Biochemist: How does a binder cover exposed hydrophobic side chains while accommodating the acidic and polar groups among them? That is the problem at this site on the AIG1-type G domain-containing protein from Adineta ricciae.

The target is: MAQTLIKTKLNLIPLKYKSCAVVVGKTGVGKSVLIGGLCRSNENFRNTVVHGDVTFCLIDSPGIDTLRQTPENWNLLRNALTAKCINTIFVIIKYDFSLERMLEDFNEIRRLMGKFSTRFVVMVSHWDAAQEPNEDFRKICSSFENICSNVIFYSMDSPKNDLAGLMYGCICHMSRDKLTISDEEFSKWKEQY

The starting 80-residue minibinder is: MSDEERRILMLFVKALIKLNSYPAPVDPKIAFKLAVRFLRRRGFTLEEIREVYEEFKRETPDEKLKEEFREFLKIFEEEE

Modelled complex:
């Protein structure tokens, strides 16, 4: 563990290189709102986040809850996960008063793509709904502590420059090793789902 | 620590501090622990964070942000 942390620091992406992450989650958790609020709408830069000094690529994926009903979404998910230079998976989980429901949603994603769990950054959407933010923050962070790399909390009203900066920092401090899924592994994912 | 590493780290901590006050703010003593653990897992040392803080002080006129970064440093030291 200590040796891995030291080596991870040495893998920082220089500021000028393009950095890429993929966003995964169920429909309705706020994934499209996040991407729409952060990414440019210009056709040539559709998946690019540009806010001040921060530039990175943010790739959408189909809602994981659509995979059974819409088989072609499996290929879209694979393409998103294996796009060039992806090193980070932002897992969007909607804030819920019930921590158990939040963990159920996360575990559905982890059962599917848990081999990549060291690349997970959990993003808790709708954080404005937290009634006891100190206690909720503590409980959520404790529950996710050893099953993902980091946790970010946000809402629609979060300042976009600061949200992009946090996400960029997570990407830059993540391992540079590529995400790969062989044809055999991908077939097993579909079989087990 | 290289100039690029210092800039990226400074951007990360700055964003963390600013987001923590919005919209459901969390006590810095609670909120910064997550980020501190993340950085320590990545091998960053207290000396490296202090270097970032000195640069942050020179570049940032906002006294409130400087004090919040100082609180971040304090928590970083405590989590050793």
């Amino acid at each position: 563990m200590a040796q891995t942390l030291i080596k991870t620091k040495l893998n920082l992406i220089p500021l000028k290189y393009k950095s890429c992450a993929v966003v995964v989650g169920k429909t309705g958790v706020g994934k499209s709102v996040l991407i729409g609020g952060l990414c440019r709408s210009n056709e040539n830069f559709r998946n690019t986040v540009v806010h001040g000094d921060v530039t990175f690529c943010l790739i959408d994926s189909p809602g994981i809850d659509t995979l059974r009903q819409t088989p072609e979404n499996w290929n879209l998910l694979r393409n998103a996960l294996t796009a060039k230079c992806i090193n980070t998976i932002f897992v969007i989980i909607k804030y819920d008063f019930s921590l158990e429901r939040m963990l159920e949603d996360f575990n559905e994603i982890r059962r599917l793509m848990g081999k990549f769990s060291t690349r997970f950054v959990v993003m808790v959407s709708h954080w404005d709904a937290a009634q006891e933010p100190n206690e909720d923050f503590r409980k959520i962070c404790s529950s996710f502590e050893n099953i993902c790399s980091n946790v970010i909390f946000y809402s629609m009203d979060s300042p976009k420059n600061d949200l992009a900066g946090l996400m960029y920092g997570c990407i830059c401090h993540m391992s540079r090793d590529k995400l790969t899924i062989s044809d055999e592994e991908f077939s097993k994912w579909k079989e087990q789902y | 620590m290289s100039d690029e590493e210092r800039r990226i780290l400074m951007l990360f901590v700055k964003a963390l501090i600013k987001l923590n006050s919005y919209p459901a703010p969390v006590d810095p003593k609670i909120a910064f622990k997550l980020a501190v653990r993340f950085l320590r897992r990545r091998g960053f040392t207290l000396e490296e964070i202090r270097e970032v803080y000195e640069e942050f002080k020179r570049e940032t006129p906002d006294e409130k942000l400087k004090e919040e970064f100082r609180e971040f440093l304090k928590i970083f030291e405590e989590e050793e």

Structural biologist: The structures and binding effects here are model predictions, so experiments might show something different.

Biochemist: Each round edits the running best binder. True or false: K18Q, in helix 1, would cost some binding.

Structural biologist: Lys18 forms a salt bridge with target Asp162. True, predicted binding falls, and the edit is dropped. Glutamine cannot be placed reliably, so the lost charge is only a possible explanation.

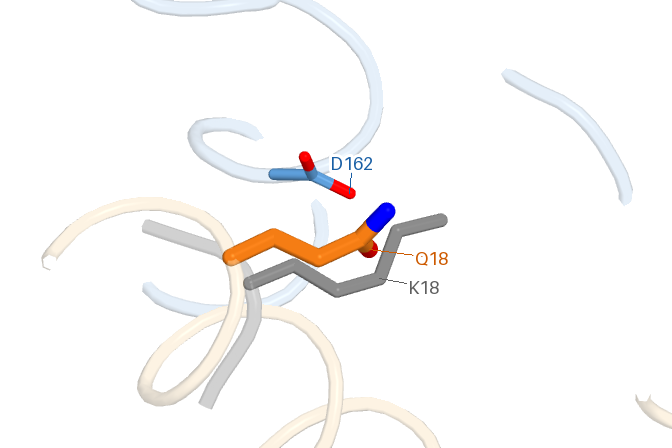
K18Q beside target Asp162, with the old side chain gray, the new one orange and target residues blue. Only one of the repeated predictions is pictured each time, with dashes for its possible hydrogen bonds; some don't hold up in repeat predictions, and the text doesn't count them.

Biochemist: Is L11I harmful or helpful to the complex?

Structural biologist: Leu11, in helix 1, has no consistent target contact. The edit is predicted to help and joins the running best. Isoleucine meets target Val54, Gly165 and Tyr168, perhaps because branching nearer the backbone aims its carbons at that patch.

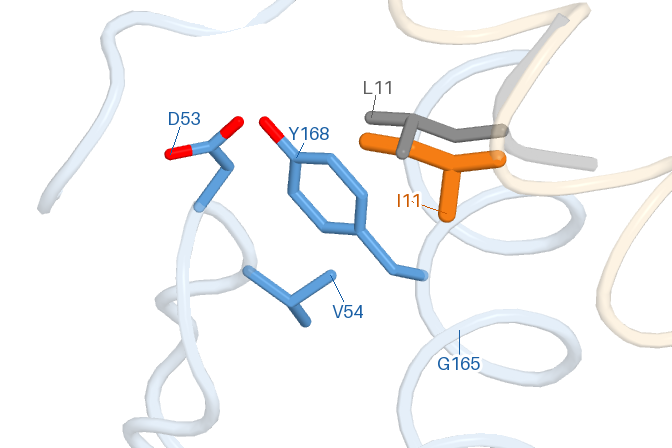
L11I with target Val54, Gly165 and Tyr168.

Biochemist: Does I30L with L34H raise, lower or preserve binding?

Structural biologist: In helix 2, Ile30 touches target Asn134, Phe137 and Arg138, and Leu34 touches target Cys141 and Val151. The pair raises predicted binding and is kept. Leu30 retains the same partners. His34 rests against target Phe137 and Cys141 and hydrogen-bonds to Asn150 and the Val151 backbone. Either edit might improve the fit; this round cannot separate them.

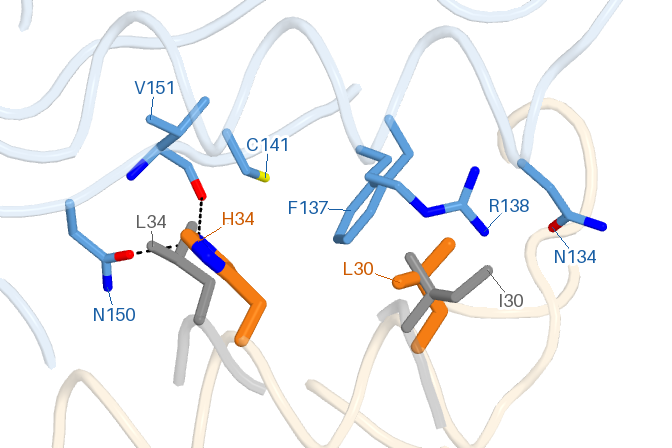
I30L and L34H with target Asn134, Phe137, Cys141, Asn150 and Val151.

Biochemist: What is the binding consequence of R42K?

Structural biologist: Arg42, in helix 2, hydrogen-bonds to target Ser149. "None" is the prediction, so arginine stays. Lysine instead touches target His173 and bonds to its backbone, plausibly an even trade.

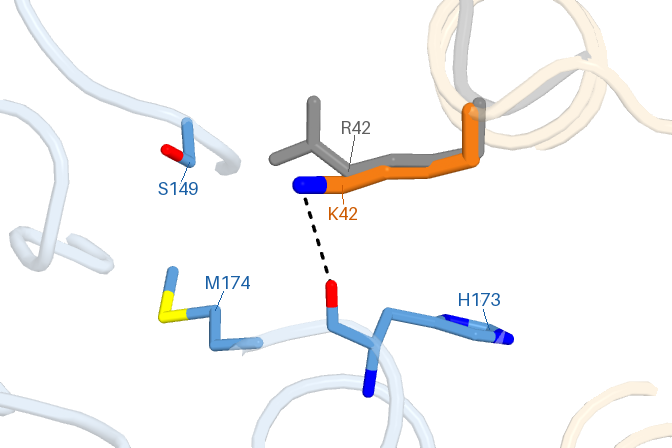
R42K with target Ser149 and His173.

Biochemist: True or false: L39A with F44W would cost binding.

Structural biologist: Leu39, in helix 2, grazes target His173, while loop residue Phe44 lies against target Lys9, Leu10 and His173. True, modelled binding falls, and neither is kept. Ala39 has no stable contact. Trp44 touches and hydrogen-bonds to target His173 but loses the other partners, which may contribute.

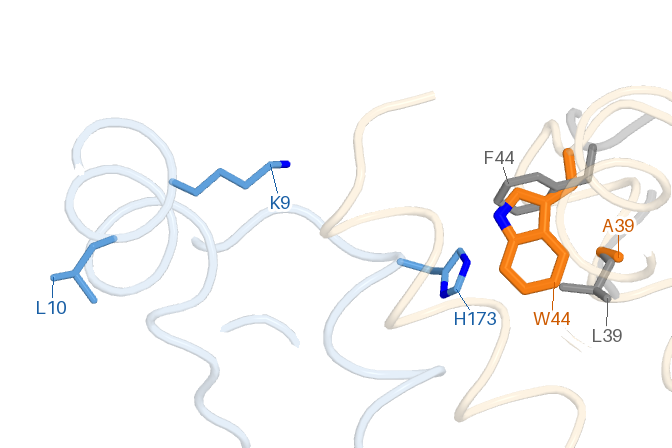
L39A and F44W with target Lys9, Leu10 and His173.

Biochemist: Is L9A with F12Y harmful or helpful?

Structural biologist: In helix 1, Leu9 brushes target His173, and Phe12 covers target Leu166 and Gly169. Helpful, by prediction, and both carry forward. Ala9 makes no lasting contact, while Tyr12 keeps the ring's packing and hydrogen-bonds to target Asn150. Its hydroxyl may suit this polar rim, though the edit is not isolated.

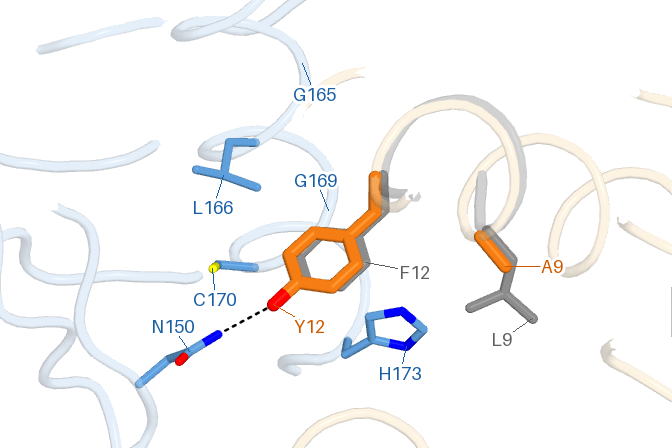
L9A and F12Y with target Asn150, Leu166, Gly169 and His173.

Biochemist: Does A24L with F44R raise, lower or preserve binding?

Structural biologist: Both sit in loops. Ala24 touches target Trp127 and Pro133, with a backbone hydrogen bond to the former; Phe44 now touches only target His173. Computed binding rises, and both are kept. Leu24 loses that bond but spans target Trp127, Asp128, Ala130 and Pro133. Arg44 touches and hydrogen-bonds to target His173, and binder Arg37 regains a salt bridge with target Glu145. Broader packing and the polar contacts may both help.

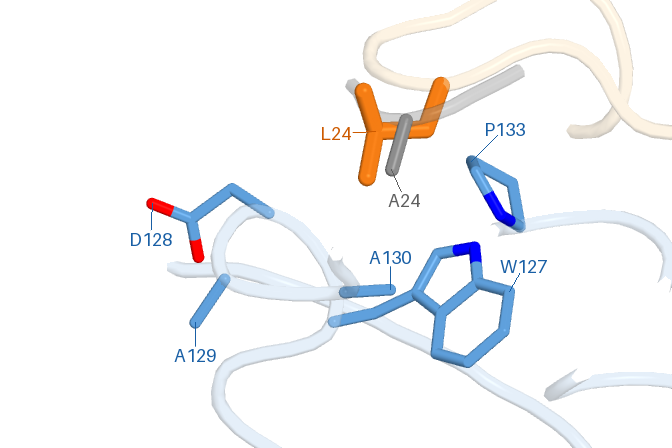
A24L with target Trp127, Asp128, Ala130 and Pro133.

Biochemist: Give me a verdict on the effect of L30W with A31W.

Structural biologist: In helix 2, Leu30 contacts target Asn134, Phe137 and Arg138, while Ala31 just reaches that phenylalanine. "None" sums up the predicted change, and the running best stands. Both tryptophans meet target Phe137, and Trp30 keeps target Arg138 but loses Asn134. Extra bulk apparently buys little.

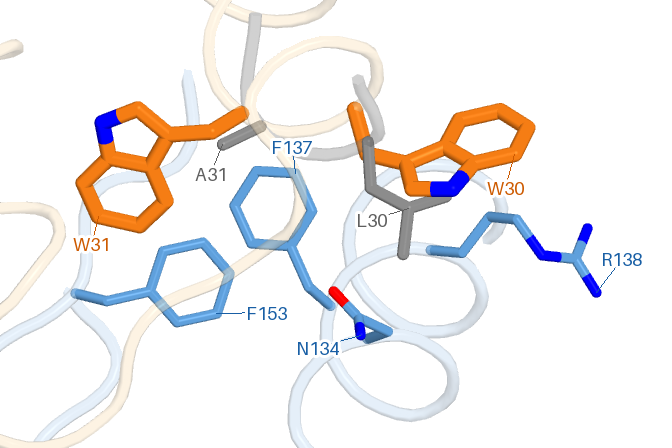
L30W and A31W with target Asn134, Phe137 and Arg138.

Biochemist: True or false: L30E with L39R would cost binding.

Structural biologist: Leu30 covers that same patch, and Leu39 now leans on target His173. True, the predicted loss is large, so both leucines stay. Glu30 retains only target Phe137. Arg39 hydrogen-bonds to target His173, but binder Arg44 loses its hold there. Charge against an aromatic surface and competition between arginines could both hurt.

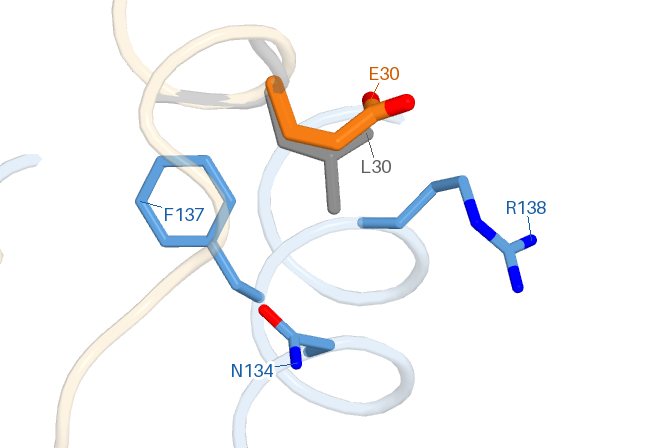
L30E with target Asn134, Phe137 and Arg138.

Biochemist: Is K18R harmful or helpful?

Structural biologist: Lys18 now touches target Asp162 without a salt bridge. Neither: predicted binding is similar, and lysine stays. Arginine keeps the contact and forms the bridge, suggesting that either positive side chain serves.

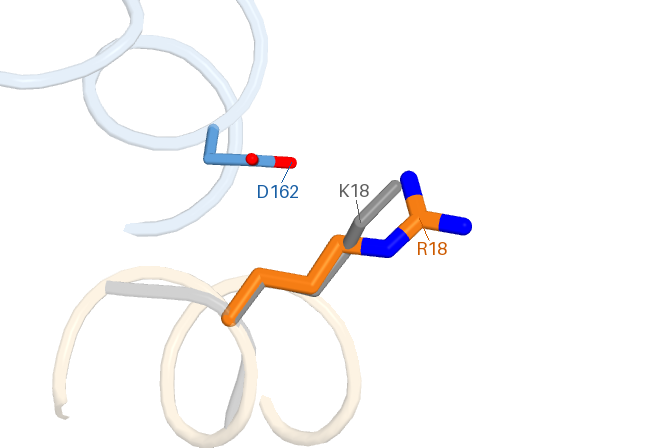
K18R beside target Asp162.

Biochemist: Does K18Y with F38N raise, lower or preserve binding?

Structural biologist: Lys18 meets target Asp162, and Phe38, in helix 2, nestles against target Asn150, Cys170 and His173. The pair sharply lowers predicted binding and is discarded. Tyr18 still touches the aspartate; Asn38 contacts only target Asn150, adding a hydrogen bond. Lost aromatic packing, lost charge or both may be responsible.

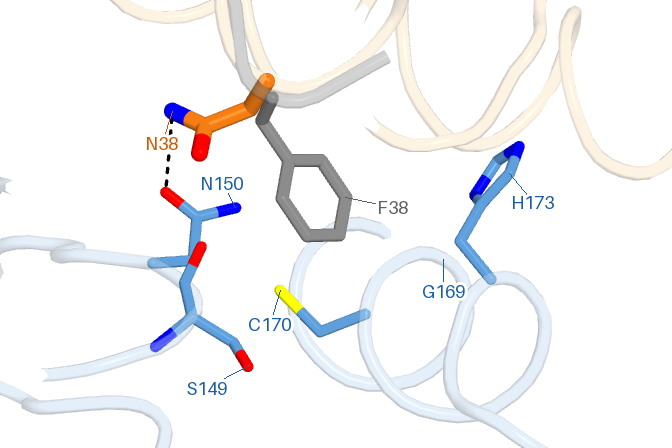
F38N with target Asn150, Cys170 and His173.

Biochemist: What is the effect of combining K18R and R42K?

Structural biologist: Lys18 touches target Asp162, while Arg42 now lies against target His173 and bonds to its backbone. Essentially none is predicted, so neither is adopted. Arg18 gains the salt bridge, and Lys42 keeps its packing without the bond. Conserving both charges may explain the tolerance.

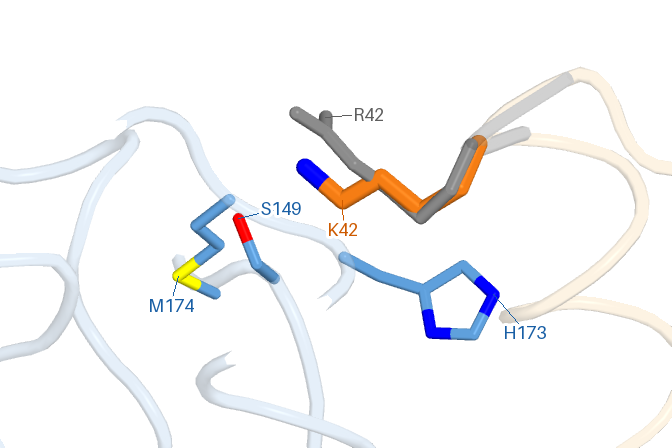
R42K with target Ser149, His173 and Met174.

Biochemist: True or false: Y22N would cost binding.

Structural biologist: Loop residue Tyr22 lies along target Asp157, Ser158 and Pro159. False; modelled binding is retained, though tyrosine stays. Asparagine only skims target Asp157 and Pro159, while binder Leu19 picks up target Ser158. The ring seems dispensable.

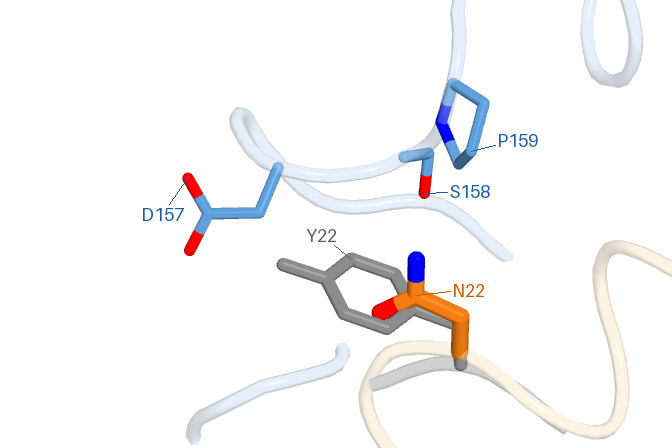
Y22N with target Asp157, Ser158 and Pro159.

Biochemist: Is I8V with H34A harmful or helpful?

Structural biologist: Ile8, in helix 1, touches target Tyr168 and Cys172. His34 contacts target Phe137, Cys141 and Val151, with hydrogen bonds to Asn150 and the Val151 backbone. Neither; the prediction is roughly neutral, and the running best stands. Val8 keeps its partners, but Ala34 retains only target Phe137. The contacts don't explain this tolerance, which cautions against crediting histidine's bonds for the earlier gain.

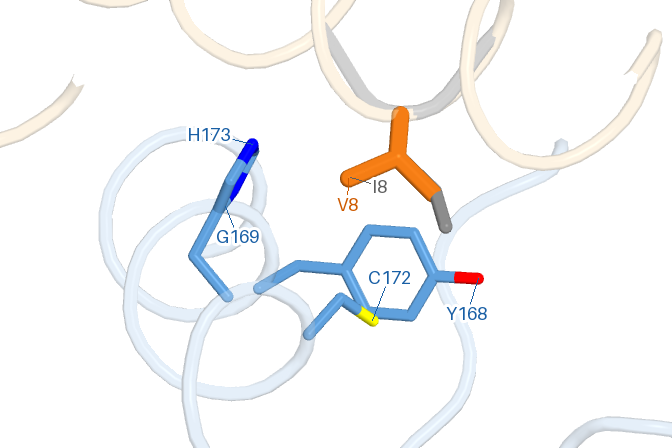
I8V with target Tyr168 and Cys172.

Biochemist: Does L19M raise, lower or preserve binding?

Structural biologist: Leu19, in helix 1, sits against target Asp162, Leu163 and Leu166. The edit preserves predicted binding, and leucine stays. Methionine also reaches target Tyr154 and Ser158, but leucine probably covers what matters already.

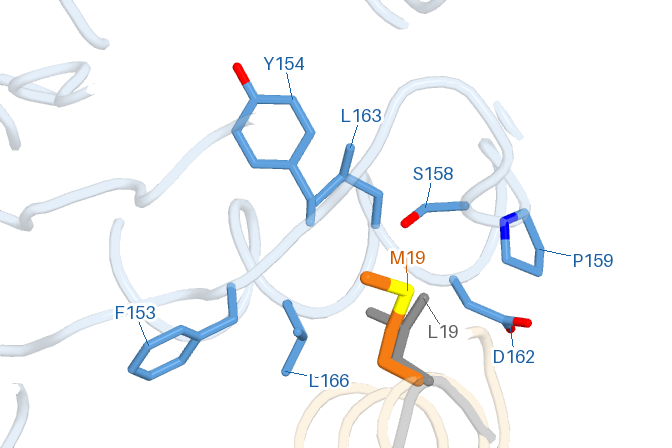
L19M with target Tyr154, Ser158, Asp162, Leu163 and Leu166.

Biochemist: Describe the consequence of L30F with F38V.

Structural biologist: Leu30 touches target Asn134, Phe137 and Arg138, and Phe38 touches target Asn150, Cys170 and His173. "Decline" is the prediction, so neither is kept. Phe30 loses target Phe137, Val38 reaches only target Asn150, and binder His34 loses target Val151. Helix 2 may sit less snugly through either edit.

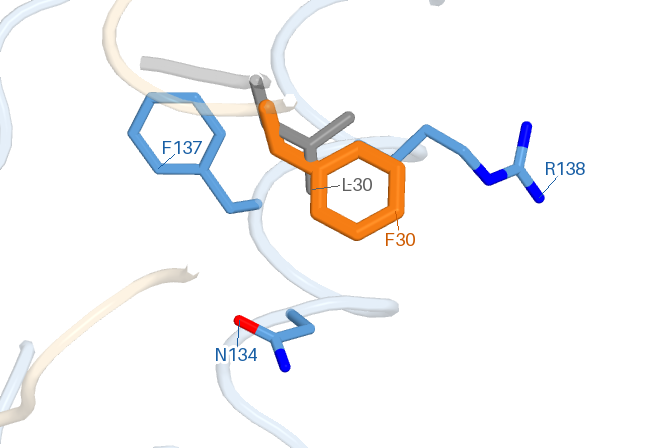
L30F with target Asn134, Phe137 and Arg138.

Biochemist: Which design is best overall?

Structural biologist: The one carrying L9A, L11I, F12Y, A24L, I30L, L34H and F44R. It is predicted to bind far better than the start, with a confidently modelled interface.

Its sequence is: MSDEERRIAMIYVKALIKLNSYPLPVDPKLAFKHAVRFLRRRGRTLEEIREVYEEFKRETPDEKLKEEFREFLKIFEEEE

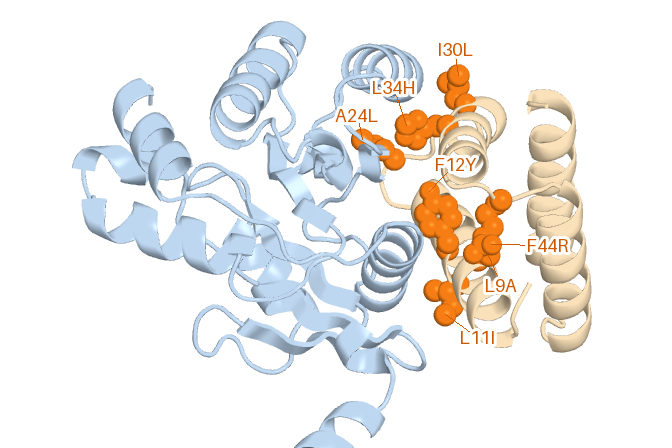
The final complex, with the target pale blue, the binder pale orange and side chains that differ from the start as orange spheres.

Biochemist: What does this target want from a binder?

Structural biologist: The predictions favor a hydrophobic face on helix 1, with binder positions 8, 11, 12, 15 and 19 along target residues 162 to 172. Isoleucine at 11 is the only individually demonstrated gain in predicted binding. Binder Tyr12 by target Asn150, Leu24 by target Trp127 and Arg44 by target His173 each arrive in favorable pairs. On helix 2, the predictions favor leucine at 30 against target Phe137 and an aromatic ring at 38. They also favor lysine or arginine at 18, beside target Asp162.

Binder positions 8, 19, 22, 34 and 42 tolerate the alternatives tried. The predictions argue against removing the charge at 18 and, on paired evidence only, against shrinking 38, putting charges at 30 and 39, or combining alanine at 39 with tryptophan at 44.